Client: The target is a DUF3574 domain-containing protein: MGNAMQQTQPWFGLSRPDGPSISTQQWRHFVDQVITPVFPNGLSIVEAKGQWLGNNGERLSENSRGLLLIYPASKEKSQAIDLIRTRYRQLFAQEAVMRIDRPVCVAF

The starting antibody Fv, numbered sequentially along each chain, is: VH: QVQLVQSGAEVKKPGSSVKVSCKASGGDYVDVGVSWVRQAPGQGLEWMGGIVTVLDKTNYAQKFQGRVTITADESTSTAYMELSSLRSEDTAVYYCARRFLPKGSPIIKYVWGQGTMVTVSS VL: QSVLTQPPSVSGAPGQRVTISCTGGNSNIDDSNWVHWYQQLPGAAPKLLIYGNKKRPSGVPDRFSGSQSGTSASLAITGLQADDEADYYCQSDEDFFEIYFFGGGTQLTVL

Structure prediction before any mutation:
């Protein structure tokens, strides 16, 4: 039996409509300077590739990065996660950062 | 359209400081970043430093480290560059170059100010 | 010294094509940095011609084009006109850090 917590998974696309893809180095700098200060006790980073069909049936894909954030539910942490999403959108001209939330039970 | 207006020309004595402003107006946008670039007479463009406005994080060229301070005031849409311990070699036109993200657009706009002449003489 | 290397001057006749090169080290021009190009007429502020390697701002004619390959970038001007006589600067940056690297500039003369 574990402690009740919140798990949040924001997902960050690495493509840009008007420029080169967001690089591994740019992603690492964003994590170190924007994300880690909010979650200094730890976080998990997932590399992934998204796929979908375009309006004409063509197969589309984009490299992405996901975070696994686990924390005691708090309004302050949730707002900080939304600020992280906003900063990413502004710095890299992204339309959206998907956010998935679920309650979890965590044992150490 | 976003427009930048810099403060007016200044004549300064050696050893003093100058603070140049760069005010943005026209439209609804997010201020993403500001750089300051100078050009001495007959010379090329020289980057002095910049601020990632959305993070309030500054970076300075090594040549100017310790003499330059770059700040931004979000409430007035104004960026500032202060250069201290002025010398005759600091006589130049000082430009602000800014990046904006207009509200509702995924396209960054790059805008330069008109320049500010700073003359350092006795 | 400039971090990016440009030829000091280039020339061409009206109607011709000229190119201006911009070369840097691996960390100054690569897949993670983008290159911008500026035109500076005498007595004027620099004007953005090309951003993000090859994109043109509104109002810049398509006879100005940019490209990037490896550690080099290039500005091409076709249909050369007398009014193109100016200084041209390349610049690379990392938009996350707001750090600019400039070339030394290229003086274009239209003969």
């Amino acid at each position: 039996m574990g402690n009740a917590m919140q798990q949040t998974q924001p997902w960050f696309g690495l493509s840009r409509p008007d420029g080169p893809s967001i690089s591994t180095q740019q992603w690492r700098h964003f994590v170190d300077q924007v994300i880690t200060p909010v979650f200094p006790n730890g976080l998990s980073i997932v590399e992934a590739k998204g796929q979908w069909l375009g309006n004409n049936g063509e197969r589309l894909s984009e490299n992405s990065r996901g975070l696994l954030l686990i924390y005691p539910a708090s309004k302050e942490k949730s707002q900080a996660i939304d600020l992280i999403r906003t900063r990413y959108r502004q710095l890299f001209a992204q339309e959206a950062v998907m956010r998935i939330d679920r309650p979890v039970c965590v044992a150490f | 359209q976003v427009q930048l207006v810099q403060s007016g020309a200044e004549v300064k004595k050696p050893g003093s400081s100058v603070k140049v402003s760069c005010k943005a107006s026209g439209g609804d946008y997010v201020d993403v970043g500001v750089s300051w670039v100078r050009q001495a007479p007959g010379q090329g463009l020289e980057w002095m430093g910049g601020i990632v406005t959305v993070l309030d994080k500054t970076n300075y060229a090594q040549k100017f480290q310790g003499r330059v301070t770059i700040t931004a005031d979000e409430s007035t849409s104004t960026a500032y560059m202060e250069l201290s311990s002025l010398r005759s070699e600091d006589t130049a036109v000082y430009y602000c170059a800014r990046r904006f993200l207009p509200k509702g657009s995924p396209i960054i706009k790059y805008v330069w100010g008109q320049g500010t002449m700073v003359t350092v003489s006795s | 010294q400039s971090v990016l290397t440009q030829p000091p001057s280039v020339s061409g006749a009206p109607g011709q094509r000229v190119t201006i090169s911009c070369t840097g080290g691996n960390s100054n021009i690569d897949d993670s940095n983008w290159v911008h190009w500026y035109q500076q007429l005498p007595g004027a502020a620099p004007k953005l011609l090309i951003y993000g390697n090859k994109k043109r701002p509104s109002g810049v004619p398509d006879r100005f084009s940019g490209s990037q390959s490896g550690t080099s970038a290039s500005l091409a001007i076709t249909g050369l006109q007398a009014d193109d006589e100016a200084d041209y600067y390349c610049q690379s940056d990392e938009d996350f850090f707001e750090i600019y690297f400039f070339g030394g500039g290229t003086q274009l003369t239209v003969l």

Consultant: All the structures and outcomes we discuss are computed predictions, not measurements.

Client: Should VL p.Asn53Gly go into the affinity-maturation round?

Consultant: It's optional; predicted binding is about the same. In CDR-L2, Asn53 only grazes target Pro20, and glycine makes no lasting contact, so there seems little to lose. The starting design stays.

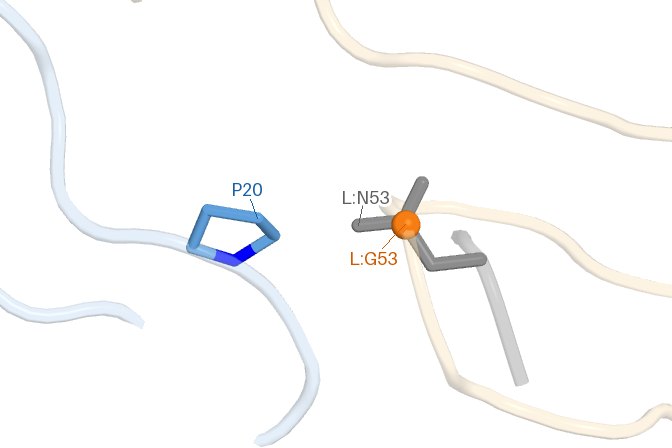
VL p.Asn53Gly near target Pro20, with the old side chain gray, the new residue orange and the target blue. Each close-up shows one of several predicted models, with close polar atoms joined by dashes; the text counts only contacts that most of the models share.

Client: Does the VL p.Ser32Gly variant hold on to the target more tightly?

Consultant: Seemingly yes, by prediction, and it becomes the best design so far. In CDR-L1, Ser32 brushes target Ser23 and Gln26, whereas glycine's backbone hydrogen-bonds to target Arg16 and Gln26. Losing the side chain may let the loop settle closer. Elsewhere, VH Pro106 meets target Glu95, and VL Lys54 gains a salt bridge to target Asp18.

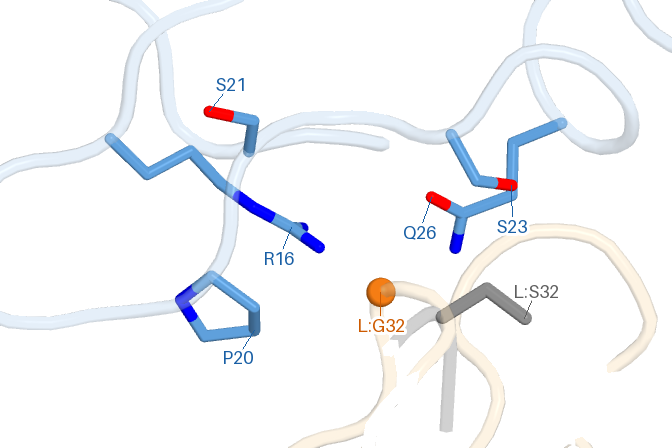
VL p.Ser32Gly with target Arg16, Ser23 and Gln26.

Client: Would swapping the best design so far for the VH p.Lys57Thr variant improve our hit?

Consultant: Yes, a predicted improvement, and it carries forward. Lys57 in CDR-H2 rests against target Gln33, while threonine has no stable contact. A compact, uncharged residue may fit better here, but the contacts don't explain the gain.

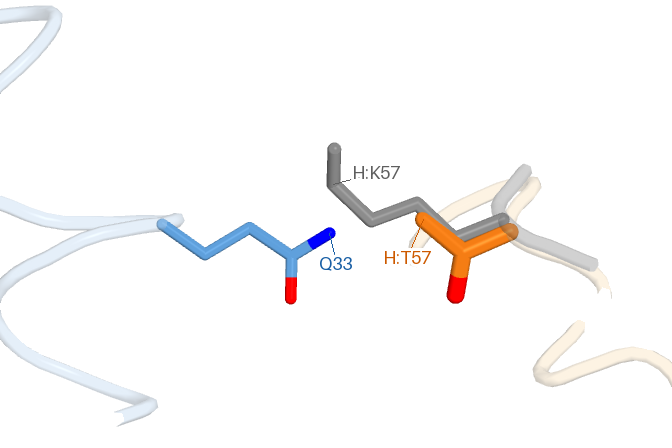
VH p.Lys57Thr with target Gln33.

Client: Do VH p.Val30Ile and VL p.Asn33Asp together impair binding?

Consultant: Yes, modelled binding is severely impaired, so neither is kept. In CDR-H1, isoleucine lies against target Gln90 as valine does. In CDR-L1, aspartate keeps asparagine's faint contact with target Pro20 but not with Arg16. VL Lys54 also stops packing against target Asp18, while VL Lys55 forms a salt bridge to it. Extra bulk or new charge could be responsible; this step can't separate them.

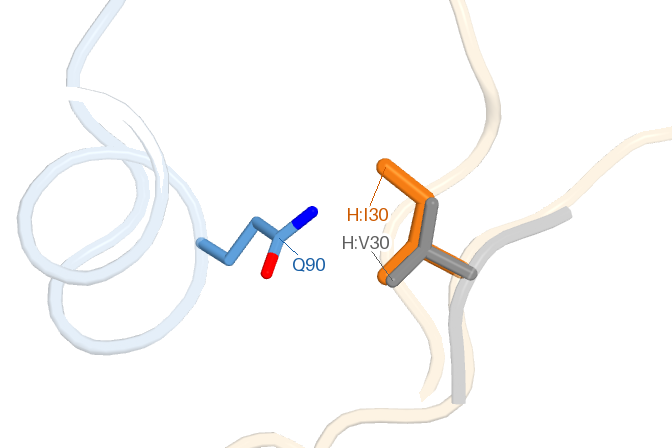
VH p.Val30Ile with target Gln90.

Client: Is combining VL p.Trp34Asp and VL p.Glu94Ser likely to be harmful?

Consultant: Yes, it's predicted to be very harmful, and both are dropped. Framework Trp34 covers the target loop at Arg16, Asp18, Gly19 and Pro20, and Glu94 in CDR-L3 hydrogen-bonds to target Gln26. The variant can't be placed reliably on the target, so its contacts are unknown. Losing the broad ring, the hydrogen bond or both may matter.

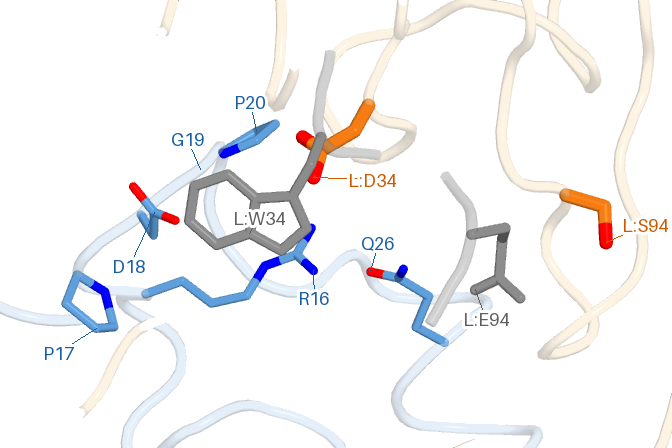
VL p.Trp34Asp and p.Glu94Ser with target Arg16 through Pro20 and Gln26.

Client: Should VL p.Phe96Ile go into the maturation round?

Consultant: No; it's expected to undermine binding badly. Phe96 in CDR-L3 nestles among the target's helical residues His29, Phe30, Gln33, Val34, Leu91 and Phe92. Isoleucine picks up target Gln26 but loses Gln33 and Val34. A flat aromatic ring probably fills this largely hydrophobic patch better than a branched chain.

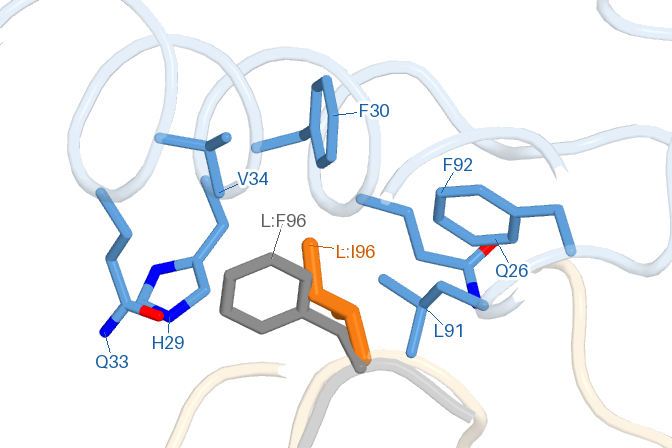
VL p.Phe96Ile with target His29, Phe30, Gln33, Val34, Leu91 and Phe92.

Client: Does the VH p.Leu55Lys variant grip more tightly?

Consultant: Seemingly not; its modelled grip loosens sharply, so leucine stays. From CDR-H2, Leu55 presses against target Val34, Arg87 and Leu91. Lysine retains only Leu91 of these and hydrogen-bonds to target Gln33. That bond and a new salt bridge from VL Lys55 to target Asp18 apparently can't offset putting a positive charge beside hydrophobic residues and an arginine.

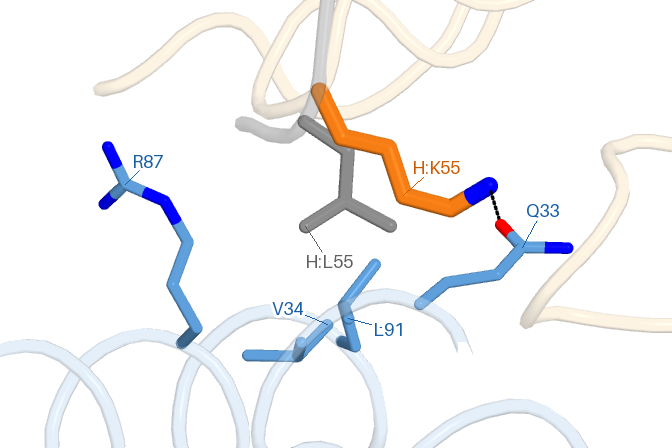
VH p.Leu55Lys with target Gln33, Val34, Arg87 and Leu91.

Client: Would switching to the VL p.Phe96Val variant improve our hit?

Consultant: No, it's a predicted setback, and phenylalanine remains. Valine reaches target Gln26 but gives up Phe30, Gln33 and Val34, and VH Leu55 loses target Leu91. This again suggests the ring matters, though the contacts don't show why valine costs less than isoleucine.

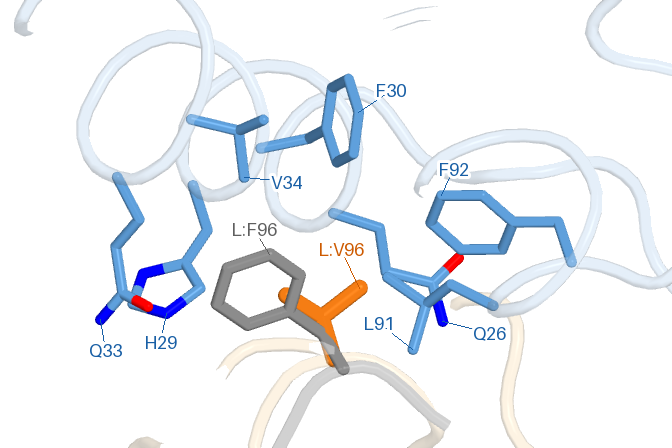
VL p.Phe96Val with target Gln26, Phe30, Gln33, Val34 and Leu91.

Client: Does VH p.Thr57Tyr impair binding?

Consultant: Yes, computed binding suffers greatly, so threonine stays. Neither residue contacts the target consistently. Elsewhere, VH Val54 gains target Arg87 and VL Asp95 loses target Phe92, which hardly explains so large a drop. Since threonine beats both lysine and tyrosine, the position may prefer a small side chain.

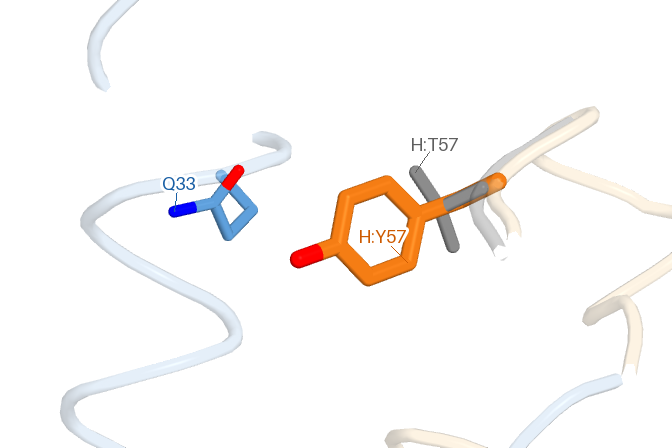
VH p.Thr57Tyr with target Gln33.

Client: Is VH p.Pro106Ala with VH p.Ile108Asn likely to be harmful?

Consultant: No, the prediction is beneficial, and both join the best design so far. In CDR-H3, Pro106 leans on target Glu95, while alanine skims Ala93, Gln94 and Glu95. Ile108 brushes target Gln90 and Ala93, asparagine only Ala93. Meanwhile, VH Arg99 gains a hydrogen bond to the backbone of target Leu91, and VH Leu101 shifts from target Gln90 to Ala93. The loop may be seating itself better, but neither substitution can take the credit alone.

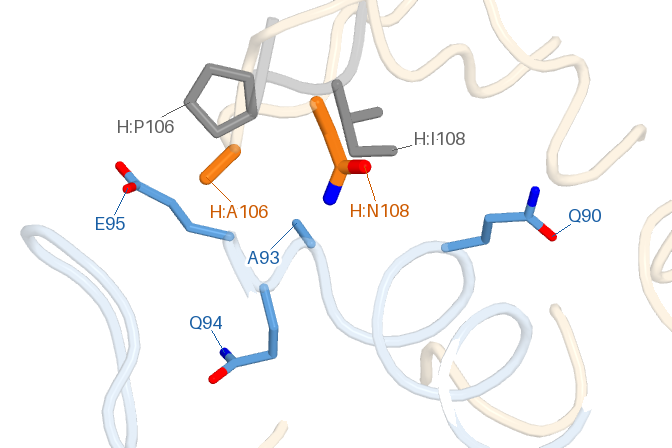
VH p.Pro106Ala and p.Ile108Asn with target Gln90, Ala93, Gln94 and Glu95.

Client: Should VL p.Asn33Phe go into the maturation round?

Consultant: It's optional; predicted binding seems unaffected, and it isn't adopted. Asparagine lightly touches target Pro20 and Gln26, and the ring just as lightly touches Arg16 and Pro20. Changes elsewhere may cancel: VL Asp95 gains a hydrogen bond to target Gln26, for instance, while VL Gly32 loses its bond to target Arg16.

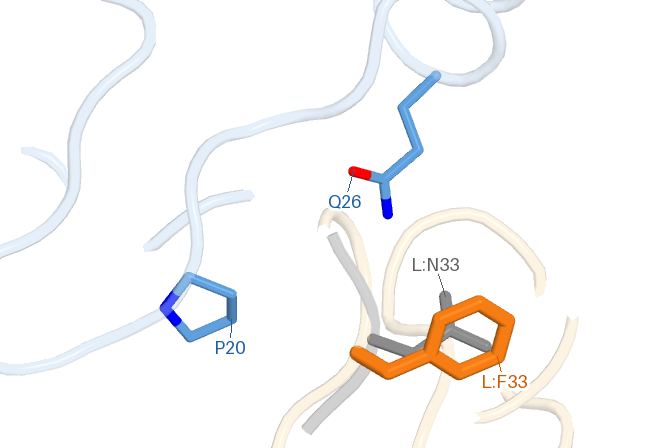
VL p.Asn33Phe with target Pro20 and Gln26.

Client: Does the VH p.Leu101Ile variant hold on more tightly?

Consultant: Seemingly not; its computed grip stays similar, and leucine is retained. This CDR-H3 position trades contact with target Ala93 for Gln90, plausibly an even exchange between similar hydrophobic side chains.

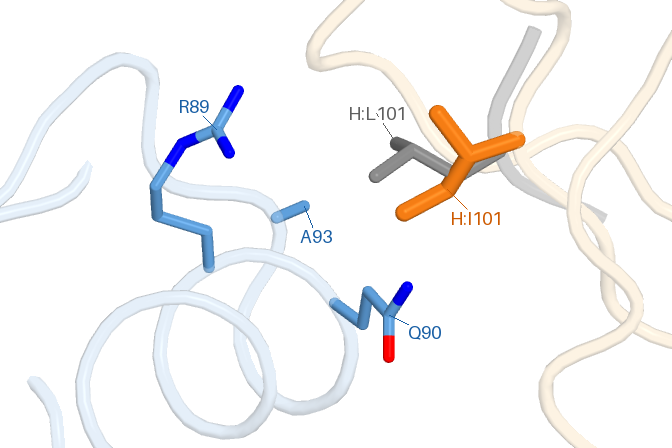
VH p.Leu101Ile with target Arg89, Gln90 and Ala93.

Client: Would moving to the VL p.Gly32Ser variant improve our hit?

Consultant: No, this reversion is a predicted setback, so glycine stays. Its backbone hydrogen-bonds to target Arg16, Gln26 and the backbone of Ser21, whereas serine simply rests on target Ser23. VL Asp31 takes over the Ser21 bond, but VH Leu55 loses target Leu91 and VL Phe96 loses target Val34. Even a small side chain seems to disturb the fit.

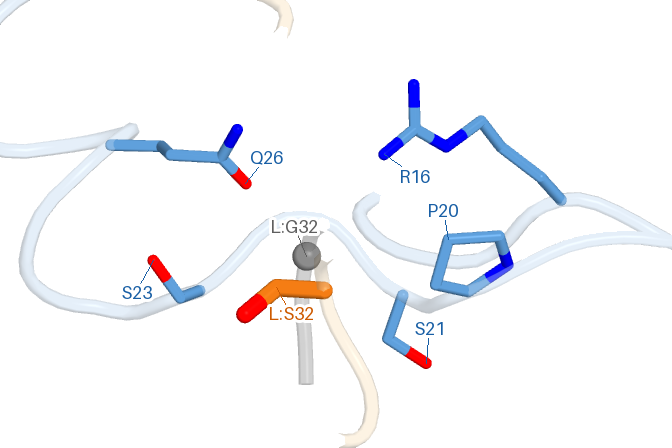
VL p.Gly32Ser with target Arg16, Ser21, Ser23 and Gln26.

Client: Does VH p.Lys103Glu impair binding?

Consultant: No; modelled binding is left intact, though the substitution isn't carried forward. Neither residue at this CDR-H3 position holds a target contact, which probably explains why reversing the charge matters little, even with VL Phe96 losing target Val34.

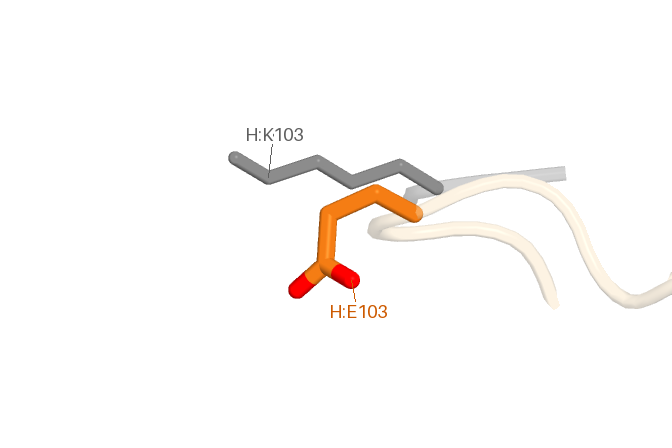
VH p.Lys103Glu, with no target residue near enough to draw.

Client: Which design comes out best overall?

Consultant: The one with VL p.Ser32Gly and VH p.Lys57Thr, p.Pro106Ala and p.Ile108Asn. It's predicted to bind far better than the start, with a confidently modelled interface: VH: QVQLVQSGAEVKKPGSSVKVSCKASGGDYVDVGVSWVRQAPGQGLEWMGGIVTVLDTTNYAQKFQGRVTITADESTSTAYMELSSLRSEDTAVYYCARRFLPKGSAINKYVWGQGTMVTVSS VL: QSVLTQPPSVSGAPGQRVTISCTGGNSNIDDGNWVHWYQQLPGAAPKLLIYGNKKRPSGVPDRFSGSQSGTSASLAITGLQADDEADYYCQSDEDFFEIYFFGGGTQLTVL

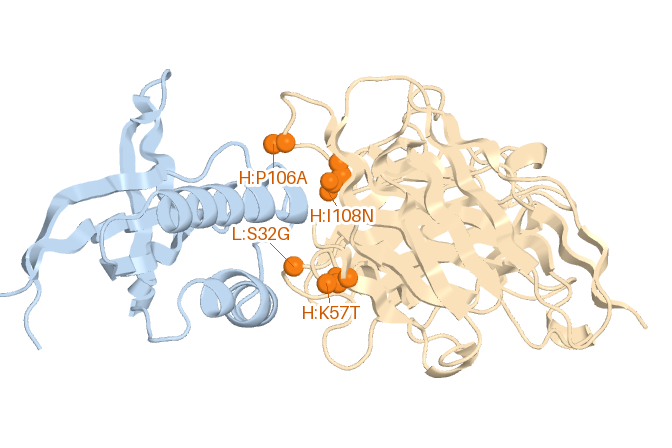
The final complex, with the target pale blue, the binder pale orange and side chains that differ from the start as orange spheres.

Client: What does this target want from a binder?

Consultant: The predictions favor hydrophobic side chains against its helices: an aromatic ring at VL 96 and leucine at VH 55, with VH Val30, VH Val54 and VL Phe97 alongside. Around the target's Arg16 loop and Gln26, they favor glycine at VL 32 for backbone hydrogen bonds. They also retain VL Trp34 over that loop, VL Glu94 bonded to Gln26 and VL Asp95 in a salt bridge with Arg16, though no step isolates these.

In VH, they favor compact threonine at 57 and the Ala106 and Asn108 pair, with Arg99 reaching the target's backbone. The changes tried alone at VL 33 and 53 and VH 101 and 103 make little difference. They argue against branched aliphatic residues at VL 96, lysine at VH 55, bulk at VH 57, serine at VL 32, and the paired substitutions tried at VL 34 and 94 or VH 30 and VL 33.